The target is a bacterial enamine/imine deaminase.

Target sequence: MSKKQAFGASHVPLSPAVRAGDTVYISGQVPMGADGKIVDGGIEVQTAQVLENIKAALALAGASMEDVVKTTIWLEDARDFGRMNAIYATYFPKDPPARTTVESRLMIDIKIEIEAIAYAPQK

Starting antibody Fv, numbered sequentially along each chain: VH: QVQLVQSGAEVKKPGASVKVSCKAFGYTLTNFFIHWVRQAPGQGLEWVGWILFKNGLTRYAQKFQGRVTMTRDTSISTAYMELSRLRSDDTAVYYCARPKSPEDFGILHYWGQGTMVTVSS VL: DIQMTQSPSSVSASVGDRVTIACQASQSIYDDLNWYQQRPGKAPQLLIYKATSLQSGVPSRFSGSGSGTDFTLTINSLQPEDFATYYCQQNYYAEFTFGGGTKLEIK

Predicted structure:
Amino acid sequence: MSKKQAFGASHVPLSPAVRAGDTVYISGQVPMGADGKIVDGGIEVQTAQVLENIKAALALAGASMEDVVKTTIWLEDARDFGRMNAIYATYFPKDPPARTTVESRLMIDIKIEIEAIAYAPQK
Amino acid sequence: QVQLVQSGAEVKKPGASVKVSCKAFGYTLTNFFIHWVRQAPGQGLEWVGWILFKNGLTRYAQKFQGRVTMTRDTSISTAYMELSRLRSDDTAVYYCARPKSPEDFGILHYWGQGTMVTVSS
Amino acid sequence: DIQMTQSPSSVSASVGDRVTIACQASQSIYDDLNWYQQRPGKAPQLLIYKATSLQSGVPSRFSGSGSGTDFTLTINSLQPEDFATYYCQQNYYAEFTFGGGTKLEIK
């Protein structure tokens, strides 16, 4: 019997969402639009797209943004911290999740990547 | 060339609401943040909020939270700002503004002509 | 909440003068500081973005300097059309804020 469920598909070896009991793990999301391309725009547009992609991945596993307990944010440029927060806050208006934010080179030419962990008991 | 055209002047009583429109000509608004800025007579500029045209995501200045609603109609490239429970100190010119490119979030390159909203009893 | 303090609130100068307007942020905004010109009865117009970059079509007598918390707009060789009010604005933090404005009066 399997203890985990994978949701969604990817062309690389990852699942967009994985549920293990009451916990949902969301793979790092990049600012890819519905057309499969990185969205045209700066850190604010890219942050919005990444968080919409997290919301969609959570929904595959029966979870929502309110269930998120932890995020990890990778920024290409630490100077984007304030501008990223301005958009991020609109997606977590109350009781925001625990968070780690670091500056790092990313695997593709983007400004931001975010992963999430949710606690979403099913009843 | 981008041109933002706003609706005409409004006179309102205290307690009423006003809805100002801002229509873009020349370009689509899809990946742009549309900002609203107001200016009371003889006073400085005050940021009201923004809307992301693509998905309707909004952010409002704390002062206006609960009284302002920003919406858009993607089919006619038009953004709206509605301010409710009007007070005499809401008398101002209301501007919409847009960056030059999606990468220029808070740099306000293009401004509408302004809409005078007068609140008097 | 970030406060933008602009000084002086008004200044009188003659054509040909050099004018300097200061803008101070209560916390670092790096270089996310923009300057606008507003002529009487008109919408604001962008002059300088990212503290130092001149917007296309703006005369080279305008320049911006500074970073962090202290910023300056300079007008070299003031012209009659420069009679206006000038505003600084930060776009680093969530709520955009403008300075109180500097009214430039030509003697």

All structures and changes in binding described here are computational predictions, and none has been confirmed by measurement.

## Variant 1: VH N55R and VL Y30W

Here VH N55R and VL Y30W are examined. In the starting design, VH N55 in CDR-H2 grazes target E52 and Y91, while VL Y30 in CDR-L1 rests against target R79. Predicted binding is diminished by the pair, so the starting design remains the running best. The variant cannot be placed reliably on the target, and neither larger side chain can be blamed alone.

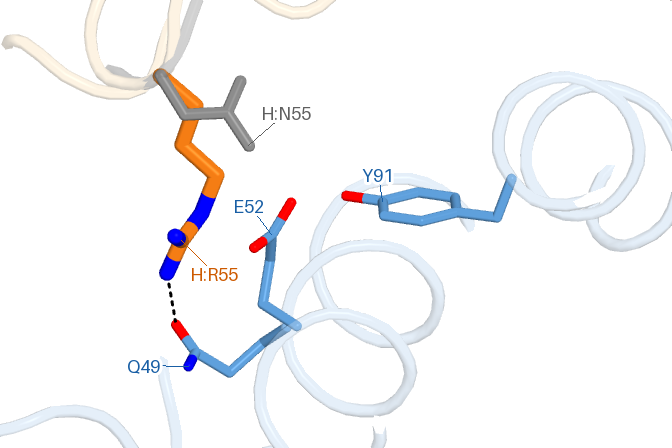
VH N55R near target Q49, E52 and Y91, with the old side chain in gray, the new one in orange and target residues in blue. Only one of the repeated predictions is pictured each time, with dashes for its possible hydrogen bonds; a bond that most other predictions lack is treated as absent in the text.

## Variant 2: VH W50M and VH L57Y

Both edits fall in CDR-H2, where VH W50 lies against target I87 and T90, and VH L57 against target T90 and Y91. Next to the running best, the variant is predicted to bind far worse. Its pose is uncertain. Flexible methionine may cover this helical surface less well than a broad indole, or tyrosine may be too bulky for the leucine site.

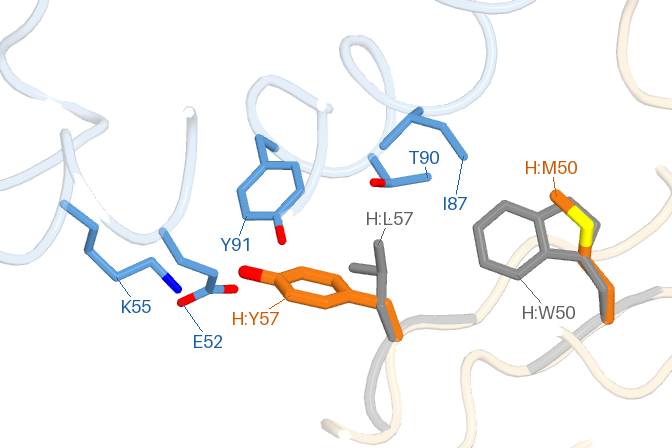
VH W50M and VH L57Y, laid onto the earlier pose, with target E52, K55, I87, T90 and Y91.

## Variant 3: VH P102K

VH P102 in CDR-H3 contacts D40 in a target loop. The VH P102K variant is predicted to bind worse. No dependable pose emerges. Although lysine could in principle pair with aspartate, its long, flexible side chain may be a poor fit here.

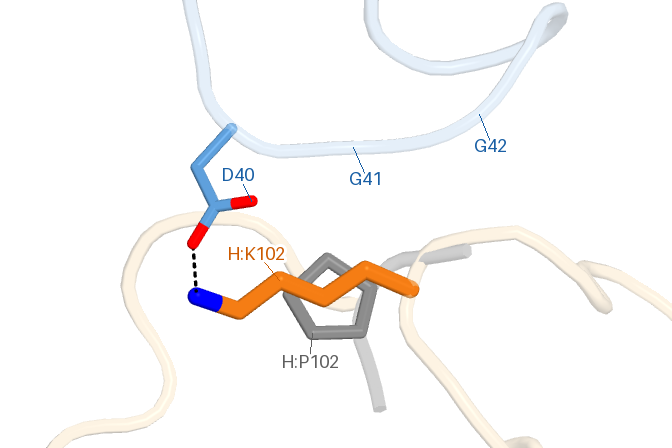
VH P102K beside target D40, G41 and G42.

## Variant 4: VH K54S and VL Y30D

Here VH K54S shortens a CDR-H2 residue that brushes target V39 and Q49, and VL Y30D removes the ring lying against target R79. Predicted binding is enhanced, and both edits enter the running best.

Neither new residue keeps a steady contact. VH R59 also loses its packing against target T90, and VL Y92 loses its packing and hydrogen bond with target G82. The contacts do not explain the gain, which cannot be assigned to either edit.

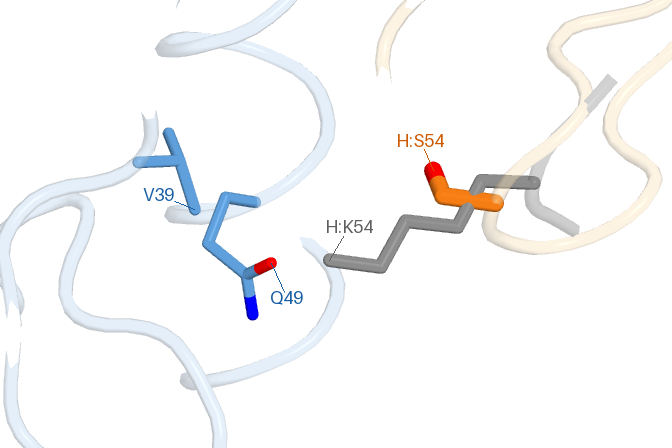
VH K54S near target V39 and Q49.

## Variant 5: VH L57I and VH P102K

VH L57I moves the branch point of the side chain that meets target T90 and Y91. VH P102K replaces a proline that touches target D40 and now shares a backbone hydrogen bond with target G42. Next to the running best, the variant binds far worse in the prediction. It has no reliable pose. The lysine was already unfavorable alone, and β-branched isoleucine may add a packing penalty.

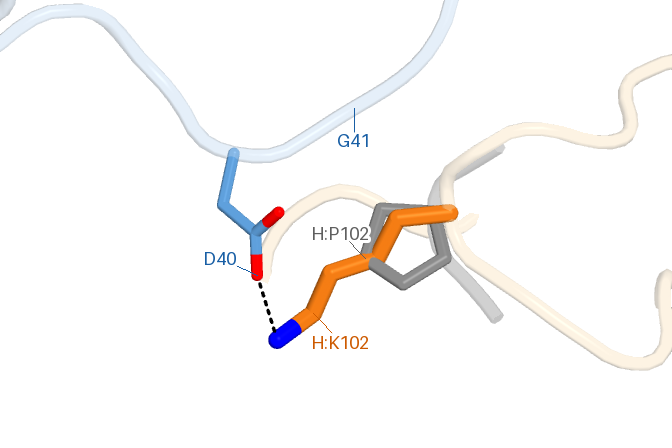
VH P102K beside target D40 and G41.

## Variant 6: VH N31S and VH E103Y

VH N31 in CDR-H1 hydrogen-bonds to the backbone of target D40 and contacts target V45. VH E103 in CDR-H3 sits near the like charge of that same aspartate. The variant with VH N31S and VH E103Y is predicted to bind worse.

VH Y103 lies along target D40, G41 and G42, hydrogen-bonding to D40 and the G41 backbone. VH S31 still touches target V45 but loses the hydrogen bond. That loss may outweigh the tyrosine's new contacts, although the edits are not separated.

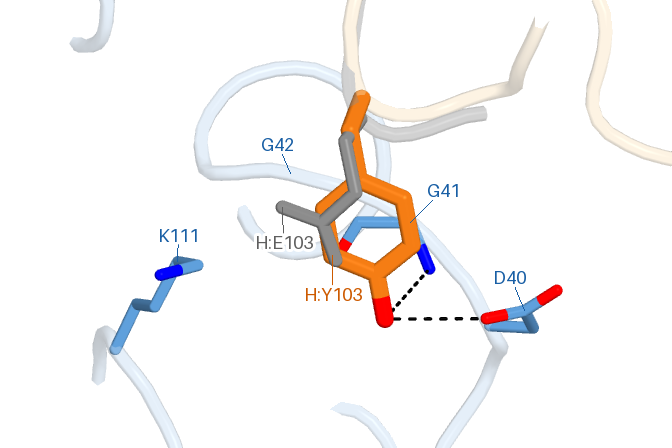
VH E103Y with target D40, G41, G42 and K111.

## Variant 7: VH N31P

Here VH N31P replaces the asparagine that engages the target's D40 backbone and V45. Computed binding is greatly diminished, and the complex cannot be modelled with confidence. Proline cannot donate a hydrogen bond and restricts the backbone, so it probably removes the link to target D40 and may also distort CDR-H1.

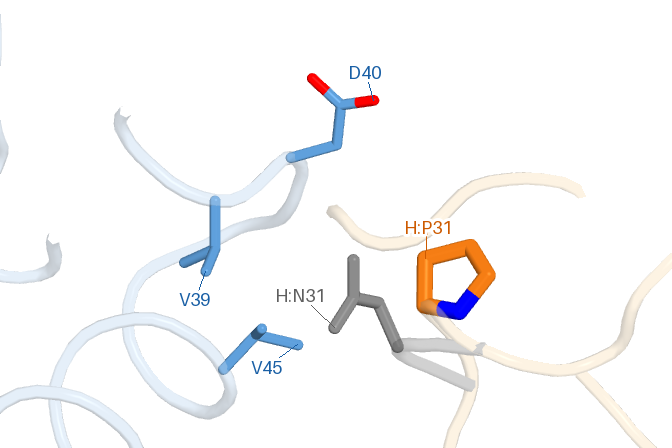
VH N31P near target V39, D40 and V45.

## Variant 8: VH N55L

VH N55L puts a nonpolar side chain of similar size in place of an asparagine that now hydrogen-bonds to target E52 and Y91. Next to the running best, the variant is predicted to bind far better, and the edit is carried forward.

VH L55 settles against target A48, Q49 and E52, and VH E103 gains a salt bridge with target K111. Alanine and the methylene groups of glutamine and glutamate offer a nonpolar patch on an otherwise polar helix. Covering it is probably worth more than hydrogen bonds that water can also supply.

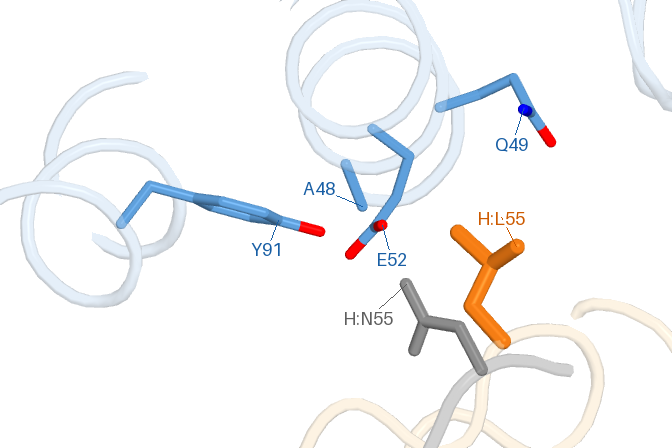
VH N55L with target A48, Q49, E52 and Y91.

## Variant 9: VH N31D and VH P102Q

VH N31 contacts target D40 and V45 and bonds to the D40 backbone, while VH P102 bonds backbone to backbone with target G42. The variant with VH N31D and VH P102Q is expected to bind far worse. Its contacts are unresolved. Aspartate lacks the amide donor and would bring negative charge toward target D40, a plausible cause, though the glutamine may contribute.

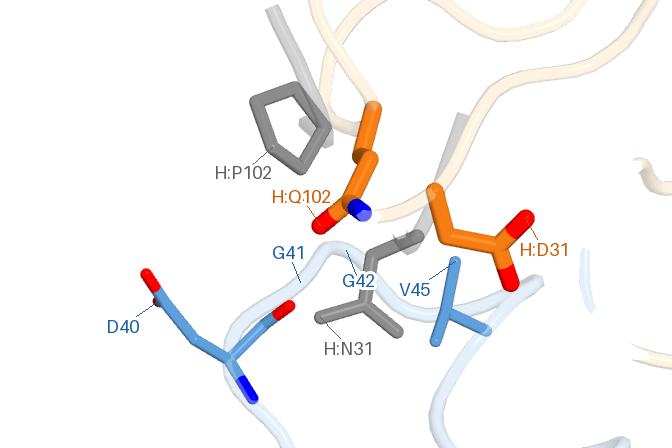
VH N31D and VH P102Q with target D40, G41, G42 and V45.

## Variant 10: VH L57F

Here VH L57F enlarges the residue seated against target T90 and Y91. Predicted binding is sharply diminished.

The pose shifts, and VH F57 instead meets target A48, Q49 and E52. VH W50 leaves target I87 for T90 and Y91, VH N31 loses its hold on target D40, and VH R59 approaches the like charge of target K55. The ring apparently cannot fit the leucine site without displacing other parts of the interface.

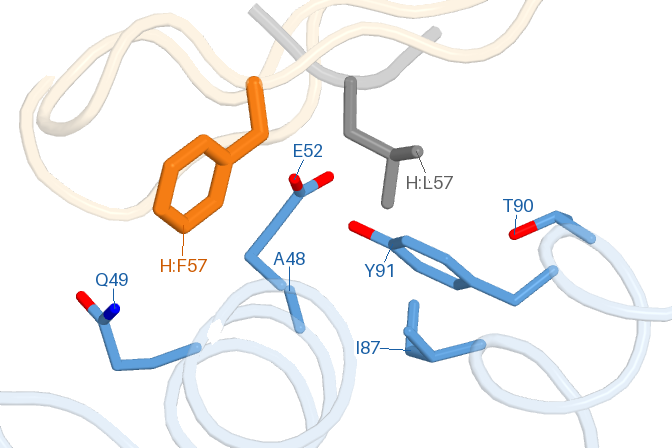
VH L57F with target A48, Q49, E52, I87, T90 and Y91.

## Variant 11: VH E103N and VL Y93I

VH E103N neutralizes a residue that pairs with target K111 but lies close to target D40. VL Y93I replaces a CDR-L3 residue that skims target A86 and A89. Next to the running best, the variant is predicted to bind about equally well, and neither edit is kept.

VH N103 touches target G42, hydrogen-bonds to its backbone, and bonds through its own backbone to target R83. VL I93 grazes target A86, and VH R59 gains a hydrogen bond to target T90. New bonds and relief of repulsion may offset the lost salt bridge.

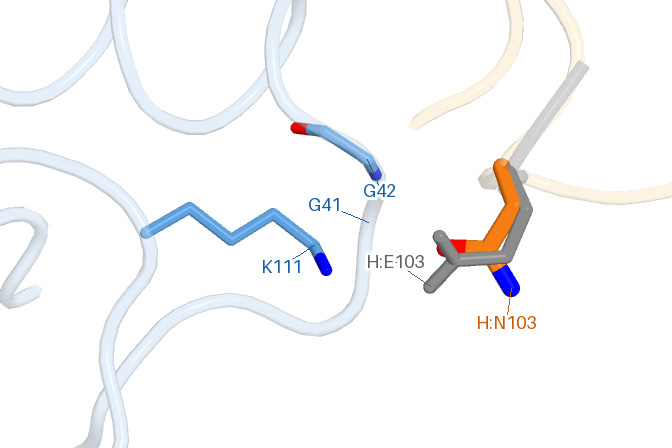
VH E103N near target G41, G42 and K111.

## Variant 12: VH L52V

VH L52 in CDR-H2 makes only glancing contact with target V45 and A48. The VH L52V variant is computed to bind far worse. No trustworthy pose results, and such light contacts do not explain so large a loss. The leucine may support the shape of CDR-H2 in a way that shorter, β-branched valine cannot.

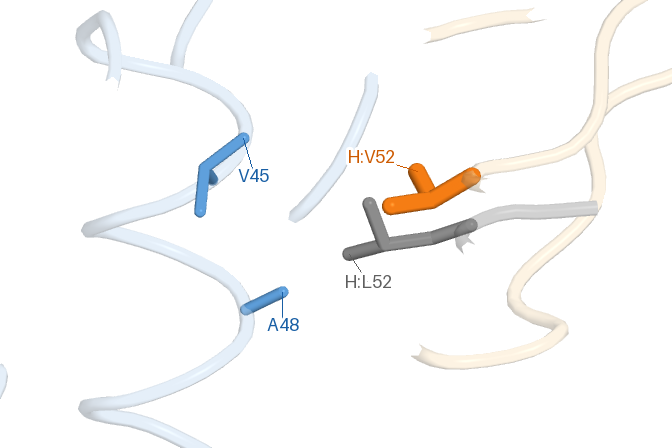
VH L52V near target V45 and A48.

## Variant 13: VH P102T and VL A94G

Here VH P102T and VL A94G are examined. The proline shares a backbone hydrogen bond with target G42, and the alanine, in CDR-L3, lightly touches target A86. Predicted binding is enhanced, and both edits join the running best.

VH T102 and VL G94 make the same contacts as before, leaving the gain unexplained. Either edit might give its loop the freedom to settle with less strain.

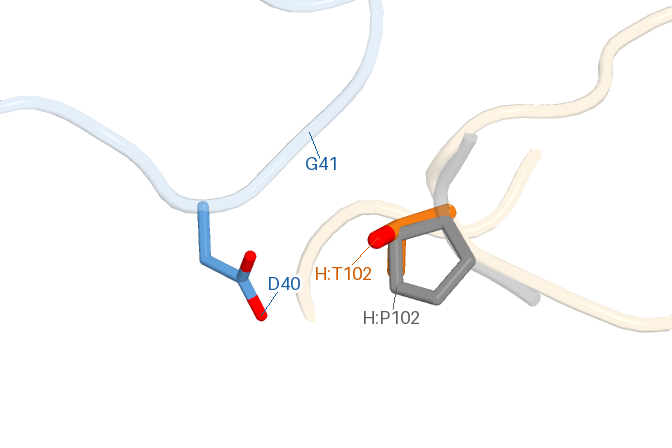
VH P102T beside target D40 and G41.

## Variant 14: VH S54R and VH T102K

VH S54R replaces a serine with no lasting target contact, and VH T102K replaces the threonine whose backbone bonds to target G42. Next to the running best, the variant is predicted to bind far worse.

VH R54 reaches target V39. VH K102 keeps the backbone bond and lies against target D40, forming a salt bridge, while VH N31 loses contact with target V45. Ordering and desolvating these long, charged side chains may cost more than their contacts return.

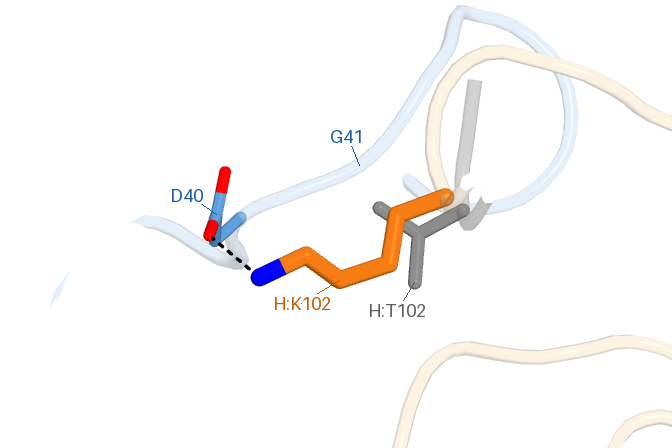
VH T102K beside target D40 and G41.

## Variant 15: VH L55D and VH T102A

VH L55 covers target A48, Q49 and E52, and VH T102 holds the backbone bond to target G42. The variant with VH L55D and VH T102A is predicted to bind far worse. Its placement is uncertain. Aspartate would give up nonpolar packing and face the like charge of target E52, a likely penalty, although the alanine's share is unknown.

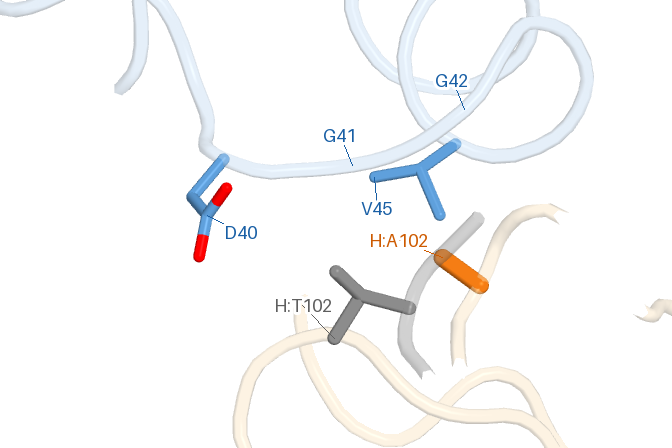
VH T102A, laid onto the earlier pose, with target D40, G41, G42 and V45.

## What the target wants from a binder

The best design overall is variant 13, which carries VH K54S, VH N55L, VH P102T, VL Y30D and VL A94G. It is predicted to bind far better than the starting design, and its interface is modelled with confidence.

Final sequence: VH: QVQLVQSGAEVKKPGASVKVSCKAFGYTLTNFFIHWVRQAPGQGLEWVGWILFSLGLTRYAQKFQGRVTMTRDTSISTAYMELSRLRSDDTAVYYCARPKSTEDFGILHYWGQGTMVTVSS VL: DIQMTQSPSSVSASVGDRVTIACQASQSIDDDLNWYQQRPGKAPQLLIYKATSLQSGVPSRFSGSGSGTDFTLTINSLQPEDFATYYCQQNYYGEFTFGGGTKLEIK

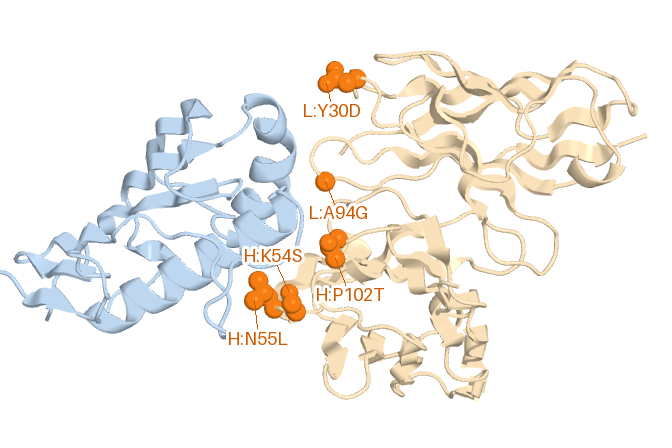
The final complex, with the target in pale blue, the binder in pale orange and side chains that differ from the start as orange spheres.

The predictions favor an interface carried mainly by VH, with well-fitted nonpolar side chains on the target's helices. VH L55 covers target A48, Q49 and E52, and its introduction is the only gain traced to a single edit. VH L57 meets target T90 and Y91. The aromatic VH F33, W50 and F105 gather around target I87, with both phenylalanines also reaching target E44, although neither phenylalanine was varied. VL contributes Y93 against target G82.

Along the target loop, the models favor hydrogen bonds to the backbone: from the amide of VH N31 to target D40, and between the main chains of VH T102 and target G42. VH E103 pairs with target K111, though asparagine there is tolerated alongside VL Y93I. VH S54 with VL D30, and VH T102 with VL G94, are favored as pairs.

The predictions disfavor phenylalanine at VH 57, valine at VH 52, proline at VH 31 and lysine at VH 102. Paired edits also argue, less directly, against charge at VH 55 and against giving up VH W50 or the VH N31 amide. An added salt bridge or hydrogen bond does not by itself ensure better predicted binding to this target.